# Substitutions in a minibinder against a DUF86 domain-containing protein

The target was a DUF86 domain-containing protein from Phenylobacterium sp.

Target sequence: MTERDRSLLEDMRAFARDAVEFLGERDAADLLADKRTQYAVIRAVELVGEAASKVSADTRTSAPDLPWREAIGTRNILIHAYHELDLRLVVATVREHLPPLILRLNALLGDEPT

Starting binder: SEEEDEEETEMLEEFYRDAQEGKEKAEREIEAGDGEDVAEAEKMLALHSVILEQLAKLLEKRAQQ

Here is the predicted structure of the unmutated complex.
């Protein structure tokens, strides 16, 4: 794993942690009413997928249990949805997909020598 | 480019199939489950249904291009 790929994985973890922290206990209705938080959560989720898309194919292949398709695919939905975005997707991504992603990233990054 | 658009579309179609499997899994858990597992499975059903709806709209728009 290259230094660049390690940095990208660390970015993914940081952005995923940000999204979880920013969302807190809010549901989709809460997020609809609070556009500042809504934009921050959406941007953090987008940044996870953007970092994931930049990780080398070799590294992605060596870590096949990370949800690469989900992270990259969700970013694509967020970018292309515009005003049609269902905020339940954003909440669900943060609640259901990001915590397991963080755990897998912790394991992957914790095995690297420093 | 047309190659990047095709690769992105294929990835989105694969994500769609993954979401379908997640929905079907949740449906099976609802039918088979007891009360505790049913509540969680209902949340997962709702989640995957929203993902499928958003992906269907996105894929339809790309097919019109």

All structures and outcomes here were computed predictions, and none was measured in a laboratory.

## Step 1: E14W/Q54N

E14W/Q54N gave a poorer predicted binder than the starting design and was dropped. Binder Glu14 had rested against target Arg69, while binder Gln54 had hydrogen-bonded to the target backbone at Glu84 and Asp86. The variant could not be placed reliably. The shorter asparagine may have failed to reach that backbone, although the bulky tryptophan could also have been responsible.

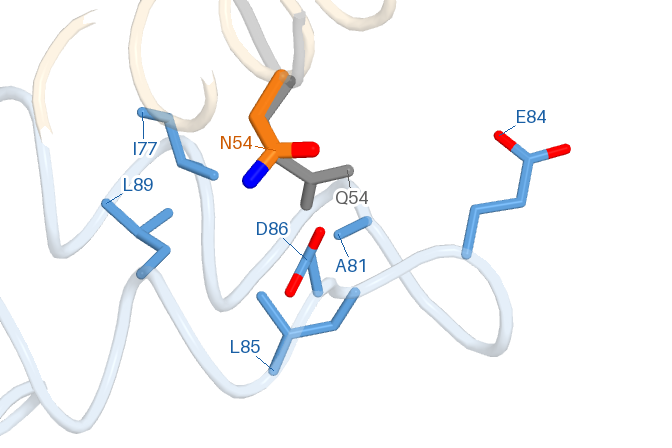
Q54N laid onto the earlier pose, with the old side chain gray, the new one orange and target residues, including Glu84 and Asp86, blue. Throughout, dashed lines are the polar contacts of just the one model drawn; the description keeps to bonds found in a majority of the models.

## Step 2: M11E/K43R/L47F

M11E/K43R/L47F was superior by the score and became the best design so far. Binder Arg43 formed a salt bridge with target Glu96, where lysine had made no lasting contact. Binder Phe47 lay against target Glu70, Thr93 and His97, whereas leucine had met Ala92. Binder Glu11 only grazed target Asn76, giving up methionine's contact with Ile72.

Elsewhere, binder His48 gained a hydrogen bond to target Glu70. The charge pairing and broader aromatic surface plausibly helped, but no substitution could be credited alone.

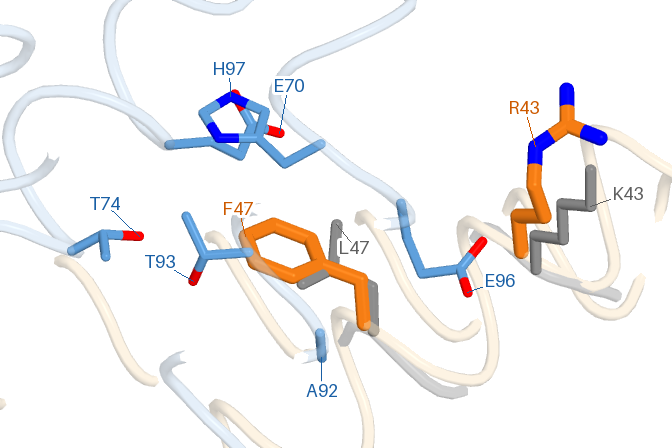
L47F and K43R near target Glu70, Thr93, Glu96 and His97, with the old binder laid onto the new pose.

## Step 3: F47L/V50I

F47L/V50I was predicted to be tolerated, but brought no gain and was not kept. Binder Leu47 touched target Ala92 and His97, losing the ring's contacts with Glu70 and Thr93, and binder His48 lost its hydrogen bond. Binder Ile50 added target Asp86 and Arg88 to valine's contact with Leu89, so gains and losses may have cancelled.

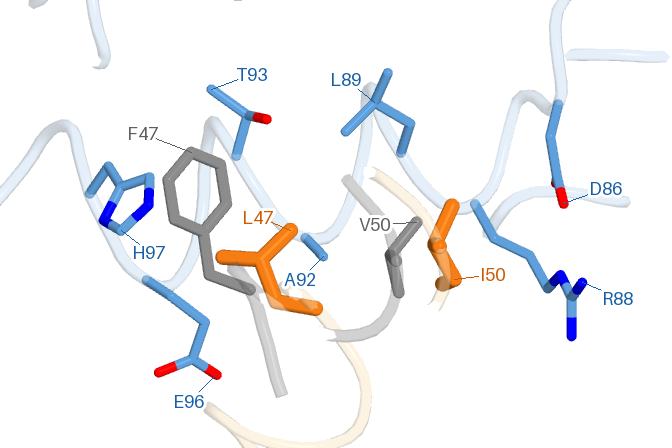
F47L and V50I beside target Asp86, Arg88, Leu89, Ala92 and His97.

## Step 4: Q54F/L58R

Q54F/L58R was far inferior by the score to the step 2 design. Binder Gln54 had bonded to the target's loop backbone, and binder Leu58 had covered target Ile77 and Ala81. No dependable pose emerged. Phenylalanine cannot make the amide's hydrogen bonds, and arginine would bring charge to a nonpolar patch, so either could explain the loss.

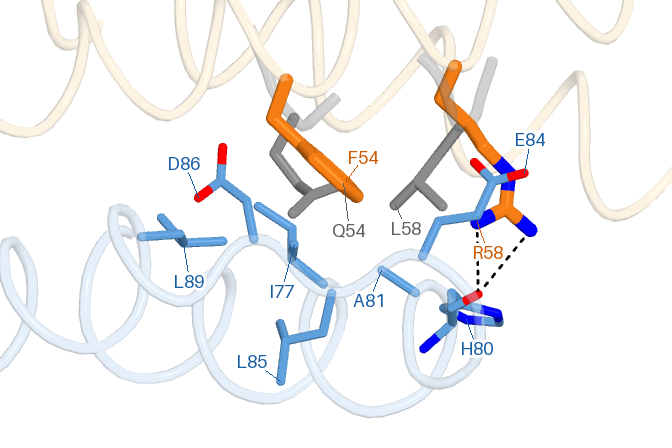
Q54F and L58R with target Ile77, Ala81, Glu84 and Asp86.

## Step 5: E8R/D18Q/F47L

E8R/D18Q/F47L was predicted to be severely damaging, and the binder's placement became uncertain. Previously, binder Glu8 had touched target His80, and binder Asp18 had formed a salt bridge with target Arg69. Because F47L had been tolerated alongside V50I, suspicion fell more on neutralizing Asp18 or reversing the charge at position 8.

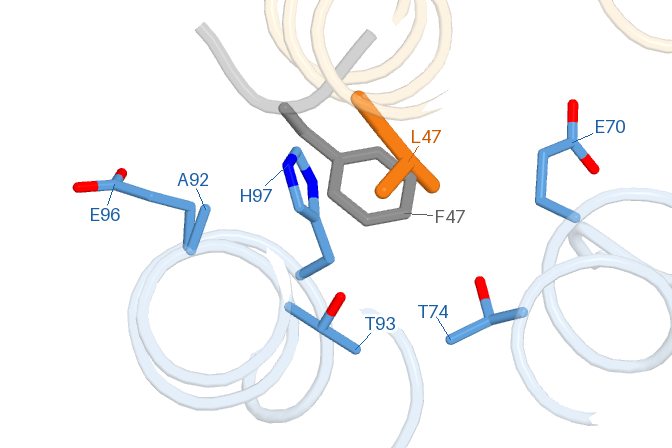
F47L among target Glu70, Ala92, Thr93 and His97.

## Step 6: E11D/R43Q/L58D

A much poorer predicted binder came from E11D/R43Q/L58D, with no trustworthy pose. Glutamine removed the charge that binder Arg43 had paired with target Glu96, and aspartate put a carboxylate where binder Leu58 had met nonpolar target Ile77 and Ala81. Both seemed likelier causes than shortening binder Glu11, which had hardly reached the target.

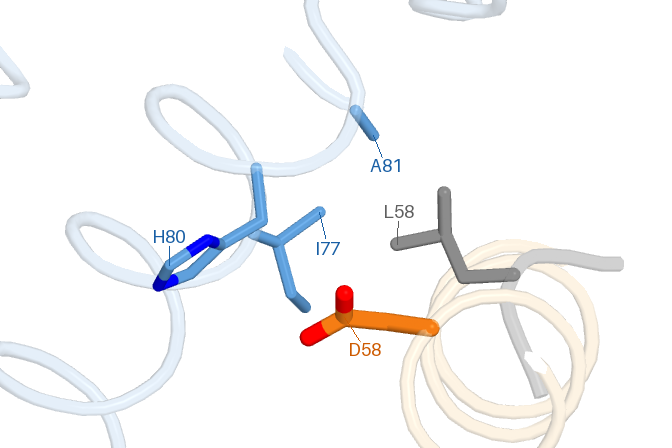
L58D beside target Ile77, His80 and Ala81.

## Step 7: F15E/I51N/L58N

By the score, F15E/I51N/L58N was greatly inferior. Binder Phe15, Ile51 and Leu58 had all touched target Ile77, with Phe15 also lying over target Glu70 and Gly73. The variant found no convincing placement. Polar replacements probably dismantled this hydrophobic cluster, and the new glutamate may also have repelled Glu70.

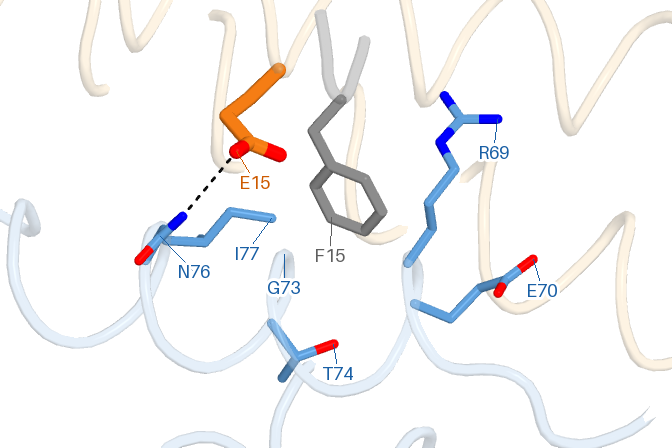
F15E with target Glu70, Gly73 and Ile77.

## Step 8: F15Y

F15Y alone was predicted to be damaging. Binder Phe15 had sat over target Gly73, whose lack of a side chain lets a ring approach the helix closely. Tyrosine's hydroxyl may have been crowded or buried without a partner there, though the pose was too uncertain to tell.

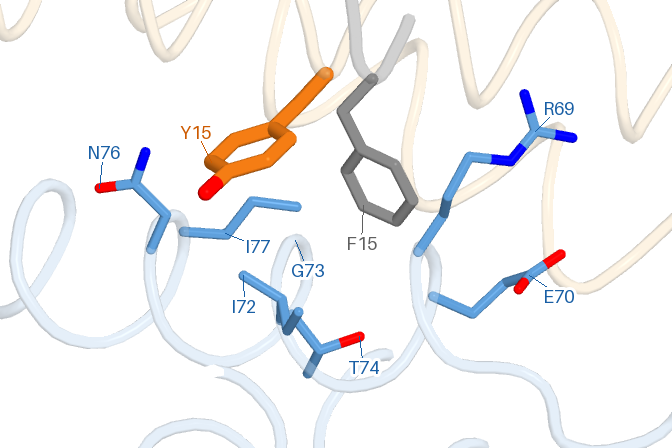
F15Y near target Arg69, Glu70, Gly73 and Ile77.

## Step 9: R43Y

R43Y made a far poorer predicted binder, leaving the step 2 design still the best so far. Binder Arg43 had been paired with target Glu96, and the tyrosine variant had no reliable pose. This single substitution suggested that the site favored a flexible, positively charged side chain over a neutral ring.

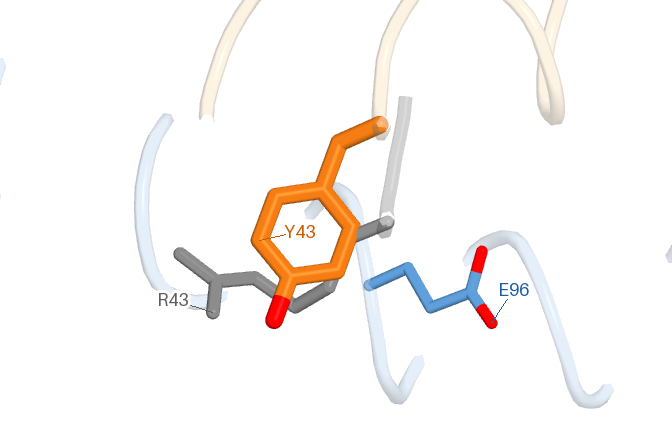
R43Y beside target Glu96.

## Step 10: L12Y

L12Y was predicted to be advantageous and was carried forward. Binder Leu12 had leaned on target His80, whereas tyrosine only brushed target Ile77, His80 and Ala81. The gain belonged to this substitution, but such light contacts did not explain it.

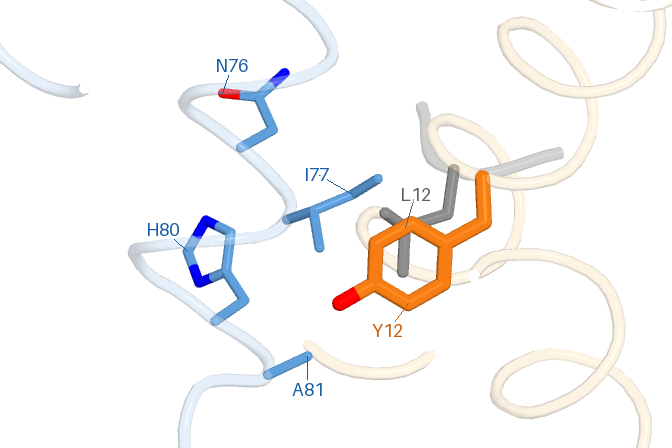
L12Y with target Asn76, Ile77, His80 and Ala81.

## Step 11: F47Y/L55Y

Against the step 10 design, F47Y/L55Y was far inferior by the score. Binder Phe47 had fitted among target Glu70, Ala92, Thr93 and His97, and binder Leu55 had touched target Ile77. The new complex could not be modelled with confidence. An added hydroxyl at the first site, or extra bulk at the second, may have disrupted close packing.

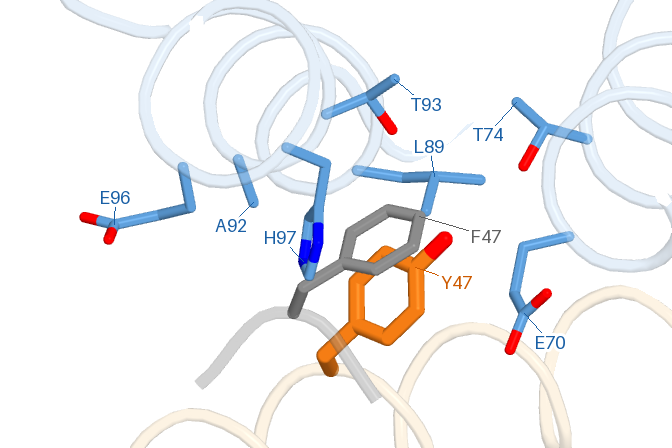
F47Y among target Glu70, Ala92, Thr93 and His97.

## Step 12: F15L/V50M/Q54L

F15L/V50M/Q54L was predicted to be very damaging and was also discarded. With no settled pose, only the old contacts offered clues. The binder lost its ring over target Gly73 and the amide that had bonded to the target backbone, while methionine lengthened a side chain already touching target Leu89 and Ala92. Their effects could not be separated.

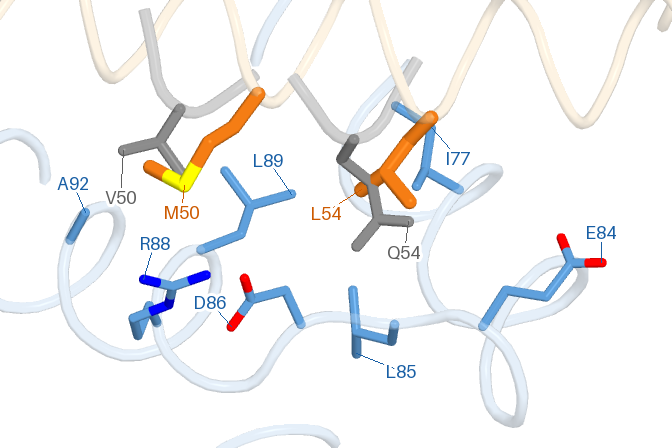
Q54L and V50M near target Glu84, Asp86, Leu89 and Ala92.

## Step 13: E8L/H48Y

E8L/H48Y yielded a better predicted binder, which became the best design so far. Binder Leu8 kept glutamate's contact with target His80, and binder Tyr48, like histidine, touched and hydrogen-bonded to target Glu70. New contacts appeared elsewhere: binder Phe15, Val50 and Leu58 met target Arg69, Arg88 and Ile77, respectively. The pair may therefore have improved how the whole binder sat.

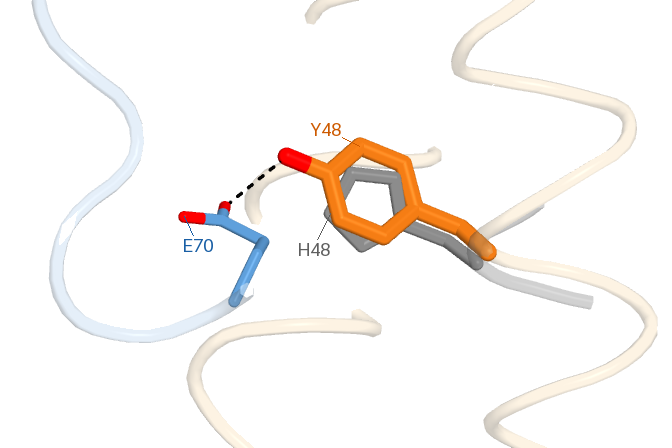
H48Y beside target Glu70.

## Step 14: E40T/I51L

E40T/I51L was superior by the score and was adopted in turn. Binder Thr40 stayed against target Pro100 but gave up glutamate's salt bridge with target Arg104. Binder Leu51 met target Leu89, as isoleucine had.

Beyond these sites, binder Glu11 gained a salt bridge with target Arg69, binder Gln54 touched target Leu85, and binder Glu53 no longer sat near the like charge of target Asp86. These indirect changes may have outweighed the lost bridge.

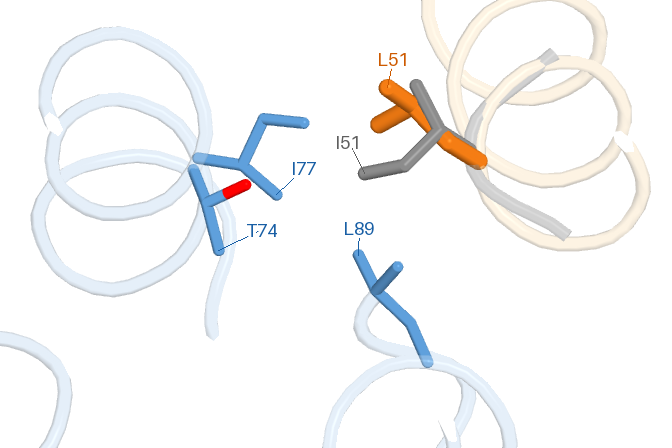
I51L with target Thr74, Ile77 and Leu89.

## Step 15: L51I/K61H

L51I/K61H gave a poorer predicted binder than the step 14 design. Binder residue 51 touched target Leu89 either way, while binder His61 replaced lysine's salt bridge and packing against target Glu84 with a hydrogen bond. Weaker charge attraction was a plausible cause, although the return to isoleucine could have contributed.

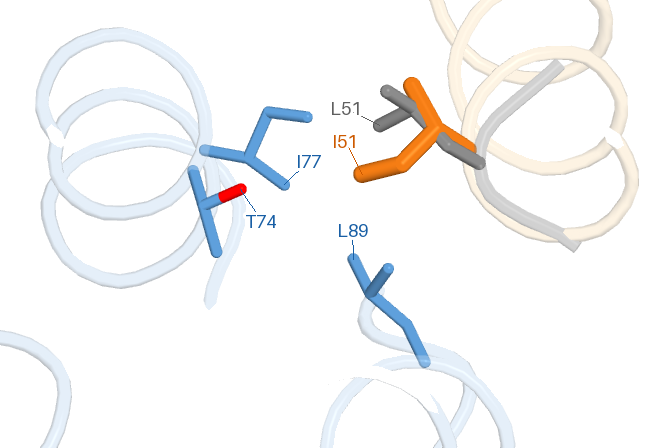
L51I with target Thr74, Ile77 and Leu89.

## Step 16: F15L/K61H

F15L/K61H was predicted to be damaging. Binder Phe15 had spanned target Arg69, Glu70, Gly73 and Ile77, but leucine reached only Gly73. Binder His61 touched and hydrogen-bonded to target Glu84 without lysine's salt bridge, and binder Glu11 lost its bridge to Arg69. Reduced packing and weaker charge pairing may both have mattered.

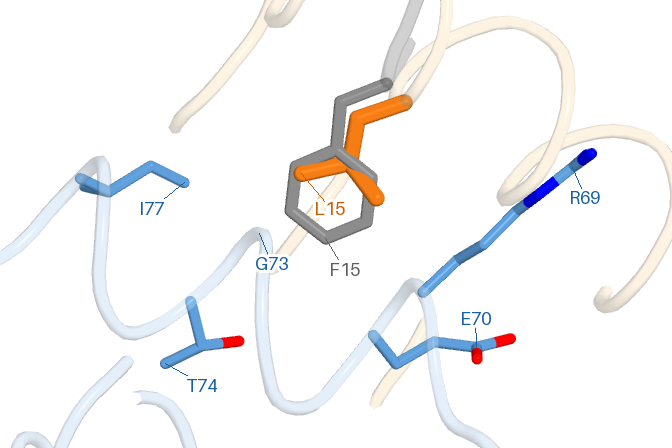
F15L near target Arg69, Glu70, Gly73 and Ile77.

## Step 17: F15L/D18E

F15L/D18E was inferior by the score. Binder Glu18 preserved aspartate's salt bridge with target Arg69. Binder Leu15 retained target Arg69 and Gly73 but lost Glu70 and Ile77, and the bridge from binder Glu11 disappeared again. The contacts pointed more toward the missing ring than the longer acid.

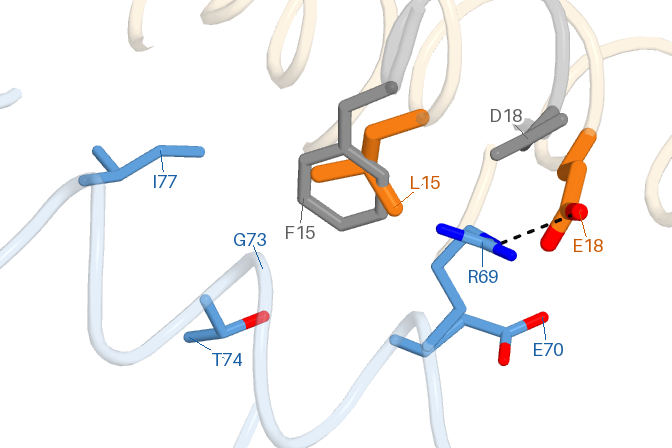
F15L and D18E with target Arg69, Glu70, Gly73 and Ile77.

## Step 18: F15A

F15A produced a poorer predicted binder and was not kept. Alanine made no persistent target contact where the ring had stretched from target Arg69 to Ile77. Binder Glu11 lost its salt bridge, binder Gln54 left target Leu85, and binder Glu53 again approached target Asp86. The ring thus appeared to help position both binder helices.

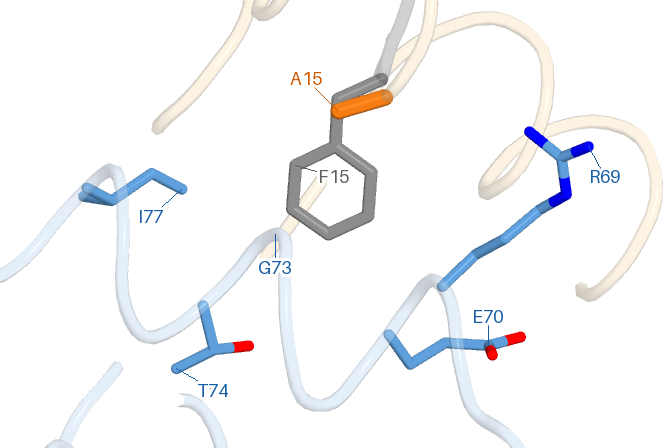
F15A beside target Arg69, Glu70, Gly73 and Ile77.

## The final design

The step 14 design was the best overall. It carried E8L/M11E/L12Y/E40T/K43R/L47F/H48Y/I51L, was far superior to the start by the score, and had a confidently predicted interface.

Final binder: SEEEDEELTEEYEEFYRDAQEGKEKAEREIEAGDGEDVATAERMLAFYSVLLEQLAKLLEKRAQQ

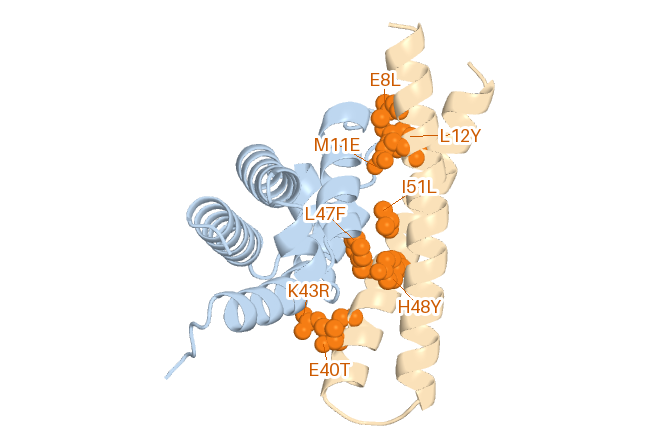
The final complex, with the target pale blue, the binder pale orange and side chains that differ from the start as orange spheres.

## What the predictions favored

On the binder's first helix, the predictions favored phenylalanine at position 15, over target Gly73. Tyrosine and alanine were each damaging alone, and every combination that replaced it fared worse. Binder Tyr12, Leu55 and Leu58 completed a largely nonpolar cover for target Ile77, with binder Leu8 against target His80.

On the second helix, the favored design set aliphatic Val50 and Leu51 against target Leu89 and offered the Gln54 amide to the target's loop backbone. Binder Phe47 and Tyr48 met target Glu70, although leucine at 47 was tolerated together with Ile50.

Complementary charges surrounded this core: acids at binder positions 11 and 18 for target Arg69, binder Arg43 for target Glu96, and binder Lys61 for target Glu84. Of these, only Arg43 was tested by a single substitution. The predictions argued most directly against replacing Phe15 or Arg43 and, from combined substitutions only, against changing Gln54 or putting polar or charged side chains at position 58.